# Designing an antibody against a DUF2442 protein

Our target is a DUF2442 domain-containing protein from a Chloroflexota bacterium: MSISPNKIAQAKSLYFDAERIHVLLSDGREISAPLEWFPRLRNATDEQRQQWELIGGGVGIHWEAIDEDISVAGLLGLPND

Our starting antibody Fv, with heavy (HC) and light (LC) chains each numbered sequentially: VH: QVQLVQSGAEVKKPGSSVKVSCKASGGTLSDDPVSWVRQAPGQGLEWMGWIIAVSGRANYAQKFQGRVIITADESSNTAYMELNSLKSEDTAVYYCAKEVLSYYYSSSKKKSKKEVIWGQGTMVTVSS VL: DIVLTQTPLSLPVSLGDQASISCRSSQSPLDRFEHIKHHWYLQKPGQSPKLLIYKVSNRASGVPDRFSGSGSGTDFTLKISRVEAEDLGVYFCSQTAYDYITTFGAGTKLELK

Predicted starting complex, target first:
């Protein structure tokens, strides 16, 4: 990588399996996290889980029905400020 | 319905540690993060960190990083905050707090209403 | 880090007055590409804080409609249309980022003249 700032990868879409959330990123990576990290998502219905929206073109993901947010930087373990 | 009951007041010497407990009843700690907030006498509120009980995942305010350990025991429905290397400026009331969502229908859509449940507070006095 | 600046720090009132408390954030949640999680709490003497307003303008359960919240960007306001004795205490604004990181304002003491 050059010393130029790189864009932080952005979420494009996501899906769930029984144990994890999977987020497809703009740079071609797919990152997964345990649903145990997000109890509101773990306890949510399939309808609630599917009602997500992208924030800032995919810097974050928001679920209004359960008041939950996930940042892509947070999933990647990067500083957010 | 959810209640958070904290352990009793403590008097500590500088350099020692304190561990405050926060037990939930009428609900589970596993559903939402539990935050710890302190308030020095006559001062404002200061967020210390949070934990998600089911995973053990925690995060801390930078000011407390390295001195605070937040844990939870899902089986006893209890969260804990341990603060090490106590100083006189750590004299404060320590609170645990938890969001609770309740659901209702409006215009045939399921919506949520938020509450925040606070423990009663635990006074920790650090004096020589 | 986000800093929340409340003004005034002390607000003397007579019962029945309208009161207005301001909270300014050093960074907009929208500038950080977050949903706005700006809240107001009331702490009465000897009590734990209680949630009044969440997500800018939504009243928490049991909060009378004389309390209203508004704001956008970096500027948020709590208004009390008619102050009652039970409203006296210290008001805190807060802002919660993604991943539950929270900042509080320094507080505004609502007190009788």
């Amino acid at each position: 990588m050059s010393i130029s700032p790189n864009k932080i990868a952005q979420a494009k879409s996501l899906y769930f399996d029984a144990e994890r959330i999977h987020v497809l990123l703009s740079d071609g990576r797919e990152i997964s996290a345990p649903l145990e990290w997000f109890p509101r998502l773990r306890n949510a219905t399939d309808e609630q889980r599917q009602q997500w929206e992208l924030i800032g073109g995919g810097v974050g993901i928001h679920w209004e029905a359960i008041d939950e947010d996930i940042s892509v930087a947070g999933l990647l373990g990067l500083p957010n400020d | 319905q959810v209640q958070l009951v904290q352990s009793g007041a403590e008097v500590k010497k500088p350099g020692s540690s304190v561990k405050v407990s926060c037990k939930a009843s009428g609900g589970t700690l596993s559903d939402d993060p539990v935050s710890w907030v302190r308030q020095a006498p006559g001062q404002g509120l200061e967020w210390m960190g949070w934990i998600i009980a089911v995973s053990g995942r925690a995060n801390y305010a930078q000011k407390f990083q390295g001195r605070v350990i937040i844990t939870a025991d899902e089986s006893s429905n209890t969260a804990y905050m341990e603060l090490n290397s106590l100083k006189s400026e750590d004299t404060a009331v320590y609170y645990c707090a938890k969001e609770v969502l309740s659901y209702y229908y409006s215009s045939s859509k399921k919506k949520s209403k938020k509450e925040v449940i606070w423990g009663q507070g635990t006074m920790v006095t650090v004096s020589s | 880090d986000i800093v929340l600046t409340q003004t005034p720090l002390s607000l003397p009132v007579s019962l029945g007055d309208q009161a207005s408390i301001s909270c300014r954030s050093s960074q907009s949640p929208l500038d950080r590409f977050e949903h706005i999680k700006h809240h107001w709490y009331l702490q009465k003497p000897g009590q734990s804080p209680k949630l009044l307003i969440y997500k800018v303008s939504n009243r928490a359960s049991g909060v009378p409609d004389r309390f209203s919240g508004s704001g956008s960007g970096t500027d948020f306001t709590l208004k009390i249309s008619r102050v009652e004795a039970e409203d006296l205490g210290v008001y805190f604004c807060s802002q919660t980022a993604y991943d539950y990181i929270t900042t509080f304002g320094a507080g505004t003491k609502l007190e009788l003249k």

Every structure here is predicted, and every outcome comes from comparing computed interface scores, with nothing measured.

## 1. CDR-H1 and CDR-H3

We begin with HC D32→G + L101→E + Y103→F, which scores below the starting design, our template. Residues without HC or LC belong to the target. In the template, HC D32 forms a salt bridge with R40, HC L101 packs against R40 and I66, and HC Y103 only grazes the surface. The variant has no reliable pose, so we cannot assign blame.

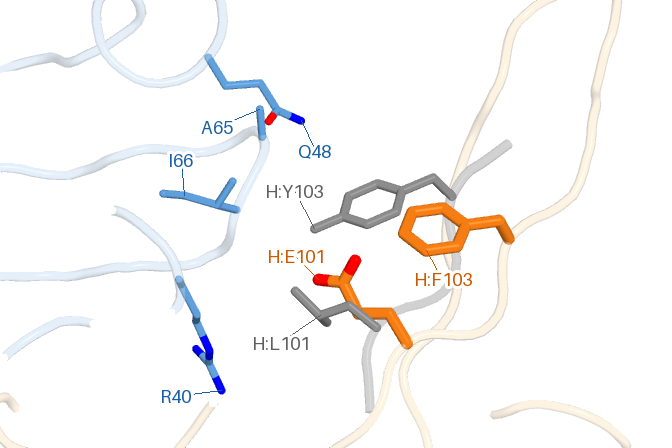
HC L101→E + Y103→F near R40, Q48, A65 and I66, with old side chains gray, new ones orange and target residues blue. Only one of the repeated predictions is pictured each time, with dashes for its possible hydrogen bonds; the text follows the consensus of the predictions, so the two can differ.

## 2. CDR-L3

LC Y100→R scores about level with the template, which we keep. The tyrosine's hydrogen bond to E68 becomes a salt bridge, but the arginine also sits near the positive R40. Attraction and repulsion may roughly cancel.

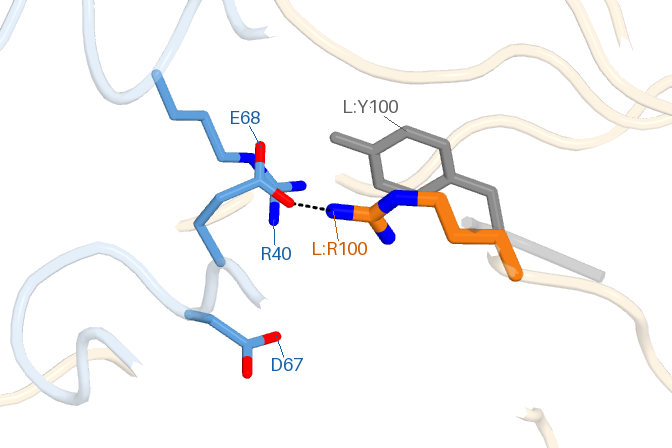
LC Y100→R beside R40, D67 and E68.

## 3. CDR-L3

Next, LC Y98→M + Y100→R scores above the template and replaces it. LC Y98 lay against S71 and hydrogen-bonded to N80; methionine keeps S71 and reaches the hydrophobic I55 and V59. LC R100 pairs with E68 and bonds to the D67 backbone. Since arginine alone made little difference, the flexible, nonpolar methionine probably tips the balance.

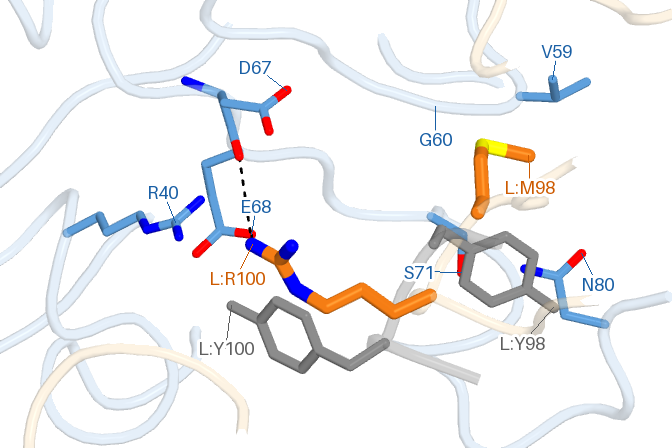
LC Y98→M + Y100→R among R40, V59, D67, E68, S71 and N80.

## 4. CDR-H2 and CDR-L1

With HC I52→V + LC E34→K + LC H35→Y, the design scores above the template, and all three mutations carry forward. HC 52 rests on P39 either way. LC 35 keeps H62 and trades E53 for packing against I55. LC K34 makes no lasting contact here, though swapping out a glutamate near E64 may suit this acidic surface. We cannot separate their contributions.

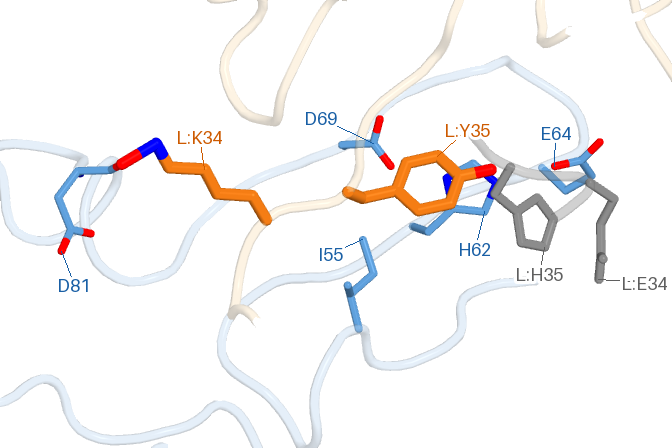
LC E34→K + H35→Y near I55, H62 and E64, with the old binder overlaid on the new pose.

## 5. CDR-L3

LC R100→L scores below the template. Leucine escapes the repulsion from R40 but gives up the E68 salt bridge and finds no steady partner. This position seems to need a polar group that can engage E68.

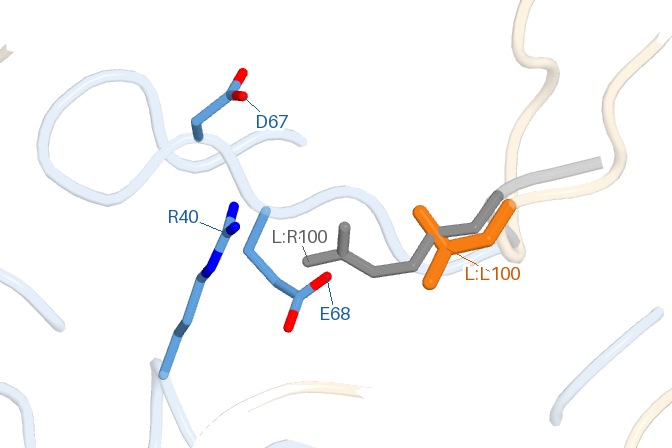
LC R100→L beside R40, D67 and E68.

## 6. CDR-H1 and CDR-H2

For HC D31→T + R57→T, the score falls far below the template's. HC D31 only brushed P39, R40 and N43, while HC R57 lay against W37. A short threonine may fail to cover that ring, but with paired mutations and no trustworthy pose, this is conjecture.

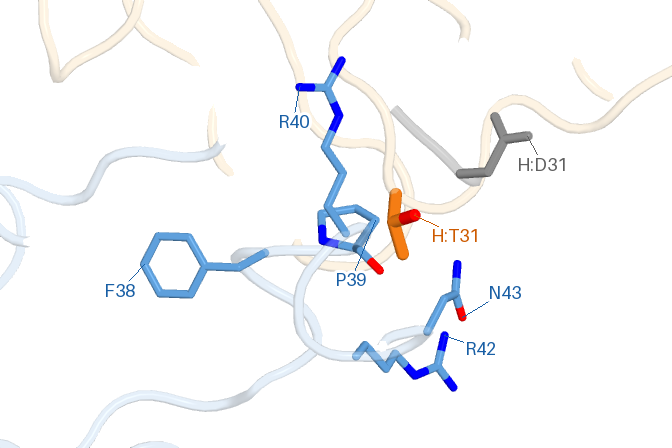
HC D31→T near P39, R40 and N43, with the variant overlaid on the earlier pose.

## 7. CDR-L1

LC R32→N scores above the template and takes its place. Neither residue holds a steady target contact, so the effect looks indirect. Elsewhere, LC K37 gains a hydrogen bond to the D67 backbone, LC M98 packs against D69, and LC D99 bonds backbone to backbone with D69. Perhaps the light chain now sits more snugly.

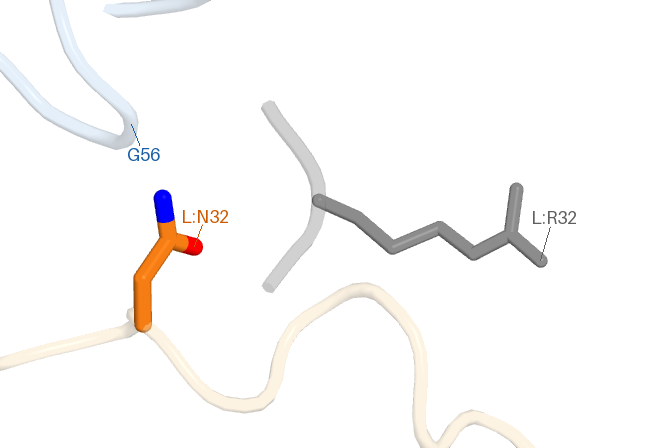
LC R32→N near G56, with the old binder overlaid on the new pose.

## 8. CDR-L3

Now LC R100→K, which scores below the template. Lysine keeps the E68 salt bridge, yet LC K37 and LC D99 lose their bonds to the backbone of D67, D69 and S71. Charge alone appears insufficient; arginine's broader head may position the neighbouring residues better.

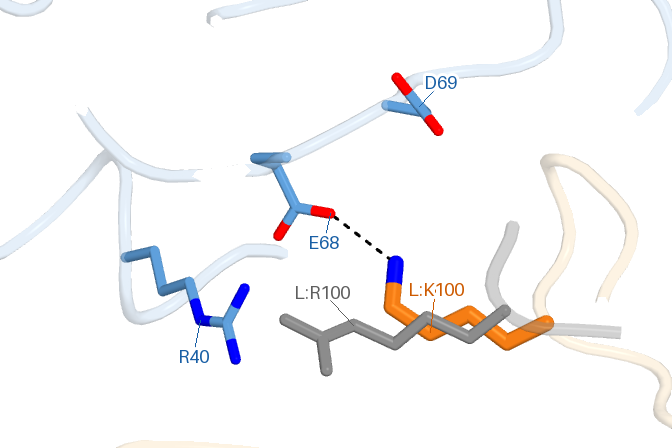
LC R100→K beside R40, E68 and D69.

## 9. CDR-H3, CDR-L1 and CDR-L3

HC K114→I + LC F33→L + LC R100→Q lands far below the template. Salt bridges from HC 114 to D67 and from LC 100 to E68 vanish, as does the one from LC K37 to D69. LC 33 has no steady contact either way. Stripping positive charge from opposite this acidic stretch is the likely cost.

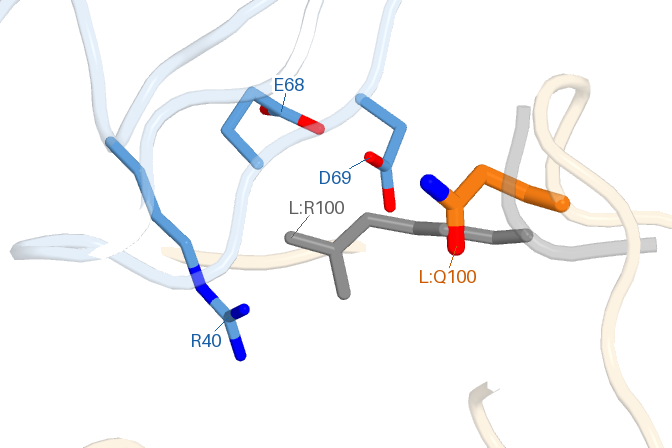
LC R100→Q beside R40, E68 and D69.

## 10. CDR-L3

A single mutation, LC D99→K, scores far below the template. The aspartate hydrogen-bonded to S71 and N80, and its backbone paired with that of D69. Lysine keeps none of this. Even on an acidic target, this spot apparently calls for a short hydrogen-bond acceptor.

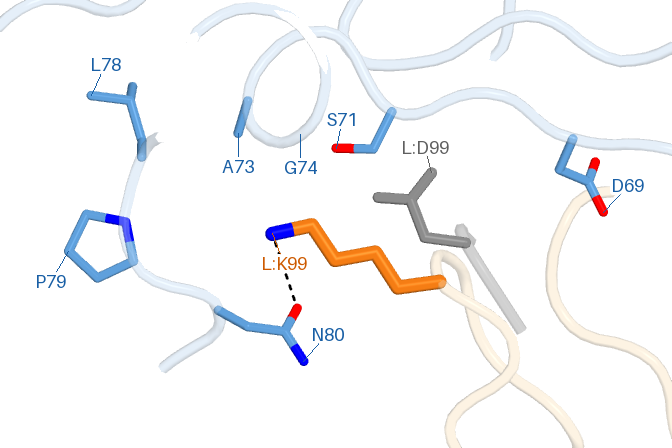
LC D99→K near D69, S71 and N80.

## 11. CDR-H3 and CDR-L3

The score for HC Y103→R + LC R100→Q is far below the template's. HC 103 merely skims Q48, A65 and I66, before and after. Glutamine loses the E68 salt bridge, and LC K37 lets go of the D67 backbone. Those losses offer an explanation, though either mutation could contribute.

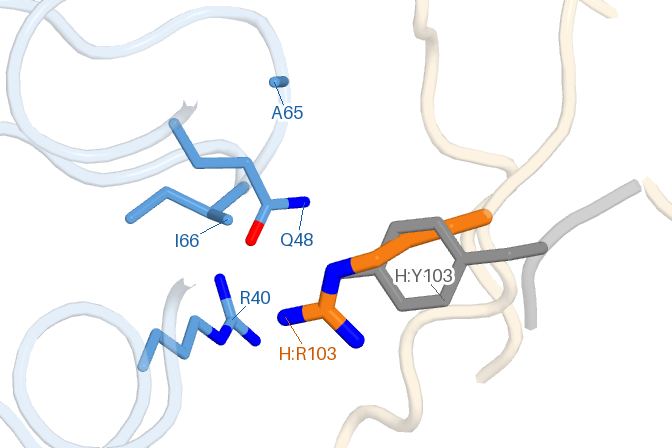
HC Y103→R near R40, Q48, A65 and I66.

## 12. CDR-H2 and CDR-H3

HC V52→I + Y103→L comes in below the template. Isoleucine covers P39 as valine did, and leucine stays at the fringe. The local contacts explain little, but D67 loses its salt bridge with HC K114 and its backbone bond with LC K37, hinting at a shifted fit.

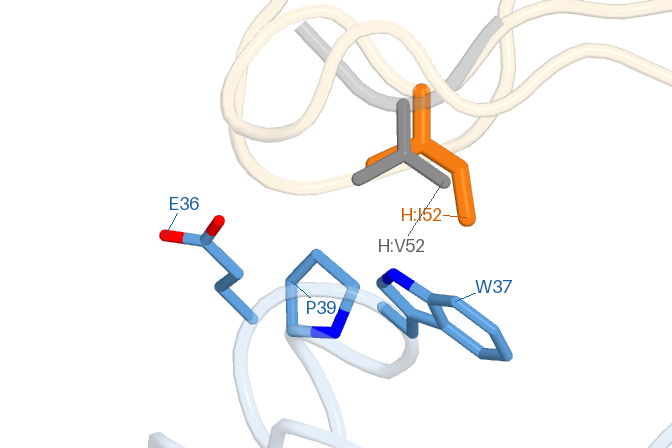
HC V52→I beside E36, W37 and P39.

## 13. CDR-H2 and CDR-H3

Take HC S55→N + Y103→M: it scores far below the template. Asparagine preserves serine's hydrogen bond to the E36 backbone but not its packing against E36 and W37, and HC V54 also leaves E36. Methionine only grazes A65. A small residue may fit better at HC 55, although the mutations are not tested separately.

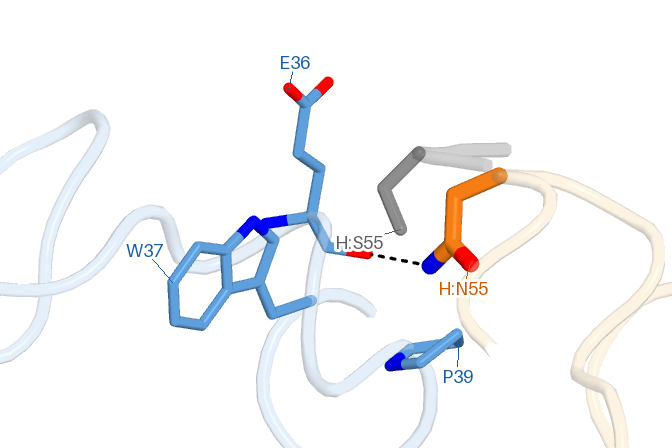
HC S55→N beside E36, W37 and P39.

## 14. CDR-H1 and CDR-H3

HC D32→H + E99→N + L101→Q scores far below the template. All three original residues engaged R40, the acids through salt bridges and the leucine through packing. No dependable pose emerges for the variant. Plausibly, R40 needs that combination of negative charge and nonpolar support.

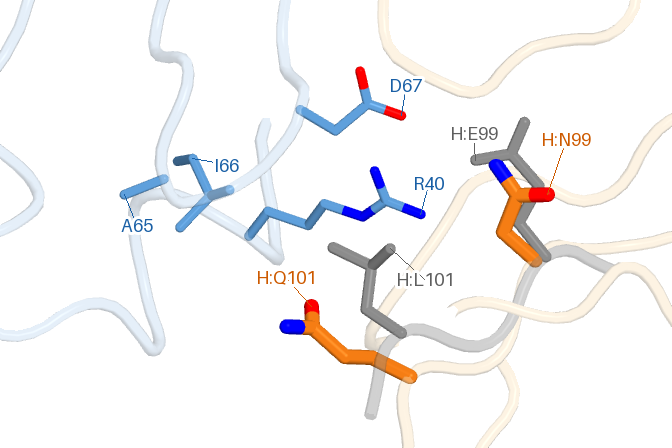
HC E99→N + L101→Q near R40, I66 and D67, with the variant overlaid on the earlier pose.

## 15. CDR-L1

With LC N32→H, the score drops below the template's. Neither residue steadily touches the target, so contacts do not explain it. Asparagine has outscored both arginine and histidine here, possibly through loop shape.

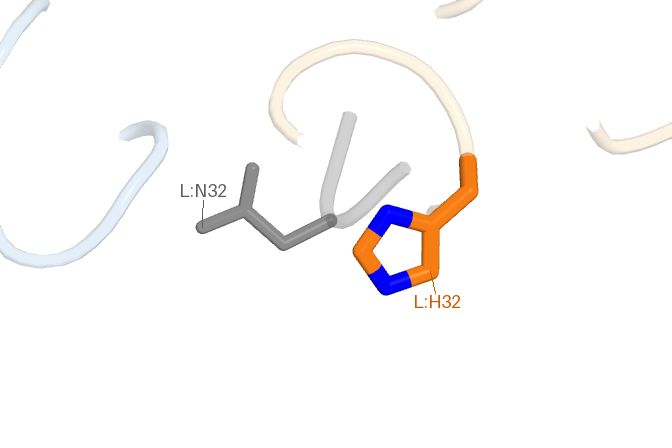
LC N32→H, with the old binder overlaid on the new pose and no target residue close enough to draw.

## 16. CDR-H1 and CDR-H3

HC V34→I + S102→T scores about even with the template, which stays. Both are conservative swaps without steady target contact. LC F33 and LC Y35 gain packing against H62 and E64, respectively, while LC K34 loses the salt bridge it makes with E53 in this template, perhaps an even trade.

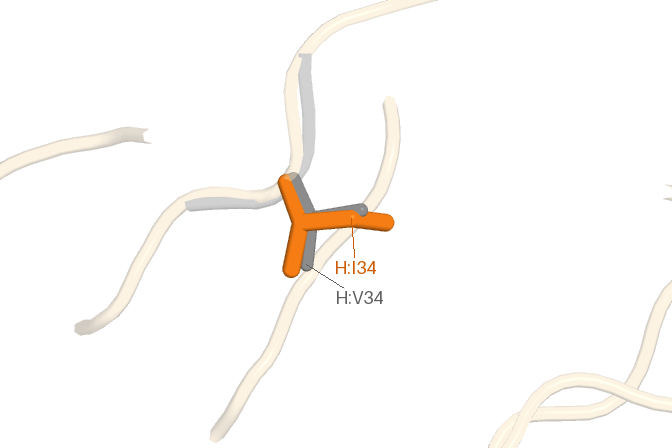
HC V34→I, with no target residue close enough to draw.

## 17. CDR-H3 and CDR-L3

HC E99→D + LC A97→L + LC R100→Q scores far below the template. The shorter aspartate hardly reaches R40, glutamine abandons E68, and LC 97 makes no steady contact either way. HC K114 also loses D67. Broken salt bridges on both chains probably matter, though no mutation is isolated.

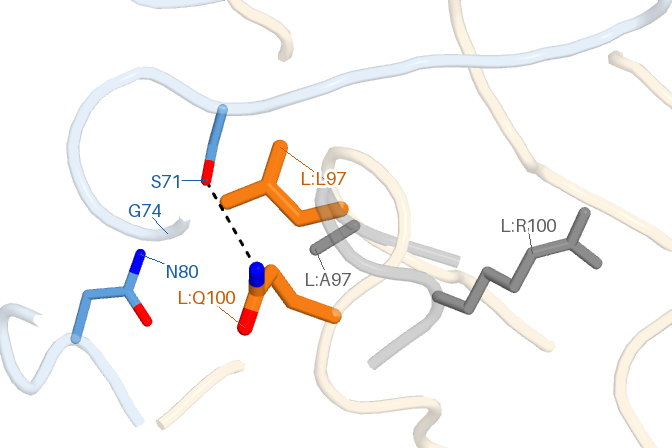
LC A97→L + R100→Q near S71, G74 and N80, with the old binder overlaid on the new pose.

## What this target wants

Design 7 is the best overall, scoring far above the start with a confidently predicted interface. It carries HC I52→V and LC R32→N + E34→K + H35→Y + Y98→M + Y100→R.

Its sequence: VH: QVQLVQSGAEVKKPGSSVKVSCKASGGTLSDDPVSWVRQAPGQGLEWMGWIVAVSGRANYAQKFQGRVIITADESSNTAYMELNSLKSEDTAVYYCAKEVLSYYYSSSKKKSKKEVIWGQGTMVTVSS VL: DIVLTQTPLSLPVSLGDQASISCRSSQSPLDNFKYIKHHWYLQKPGQSPKLLIYKVSNRASGVPDRFSGSGSGTDFTLKISRVEAEDLGVYFCSQTAMDRITTFGAGTKLELK

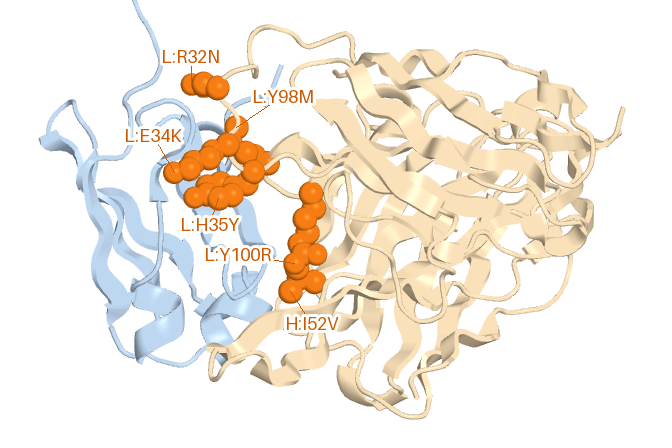
The whole final complex, with the target pale blue, the binder pale orange and side chains that differ from the start as orange spheres.

The predictions favor matching charge patch by patch. The target's R40 is met by acids at HC 32 and HC 99 and leucine at HC 101. The acidic run from E64 to D69 takes lysines at HC 114, LC 37 and LC 55, plus arginine at LC 100, where lysine and leucine both score lower. The clearest single-residue preference is LC D99, which hydrogen-bonds to S71 and N80.

For packing, the models favor methionine at LC 98 against I55 and V59, and the best design sets LC Y35 against E53 and H62. Compact HC V52, V54 and S55, along with the long HC R57, cover E36, W37 and P39, though evidence for these comes only from contacts and combined mutations. Asparagine is preferred at LC 32 despite having no steady contact.

The predictions argue against lysine at LC 99, removing the charged partners of R40, D67 or E68, and assuming that a residue at the fringe is free to change.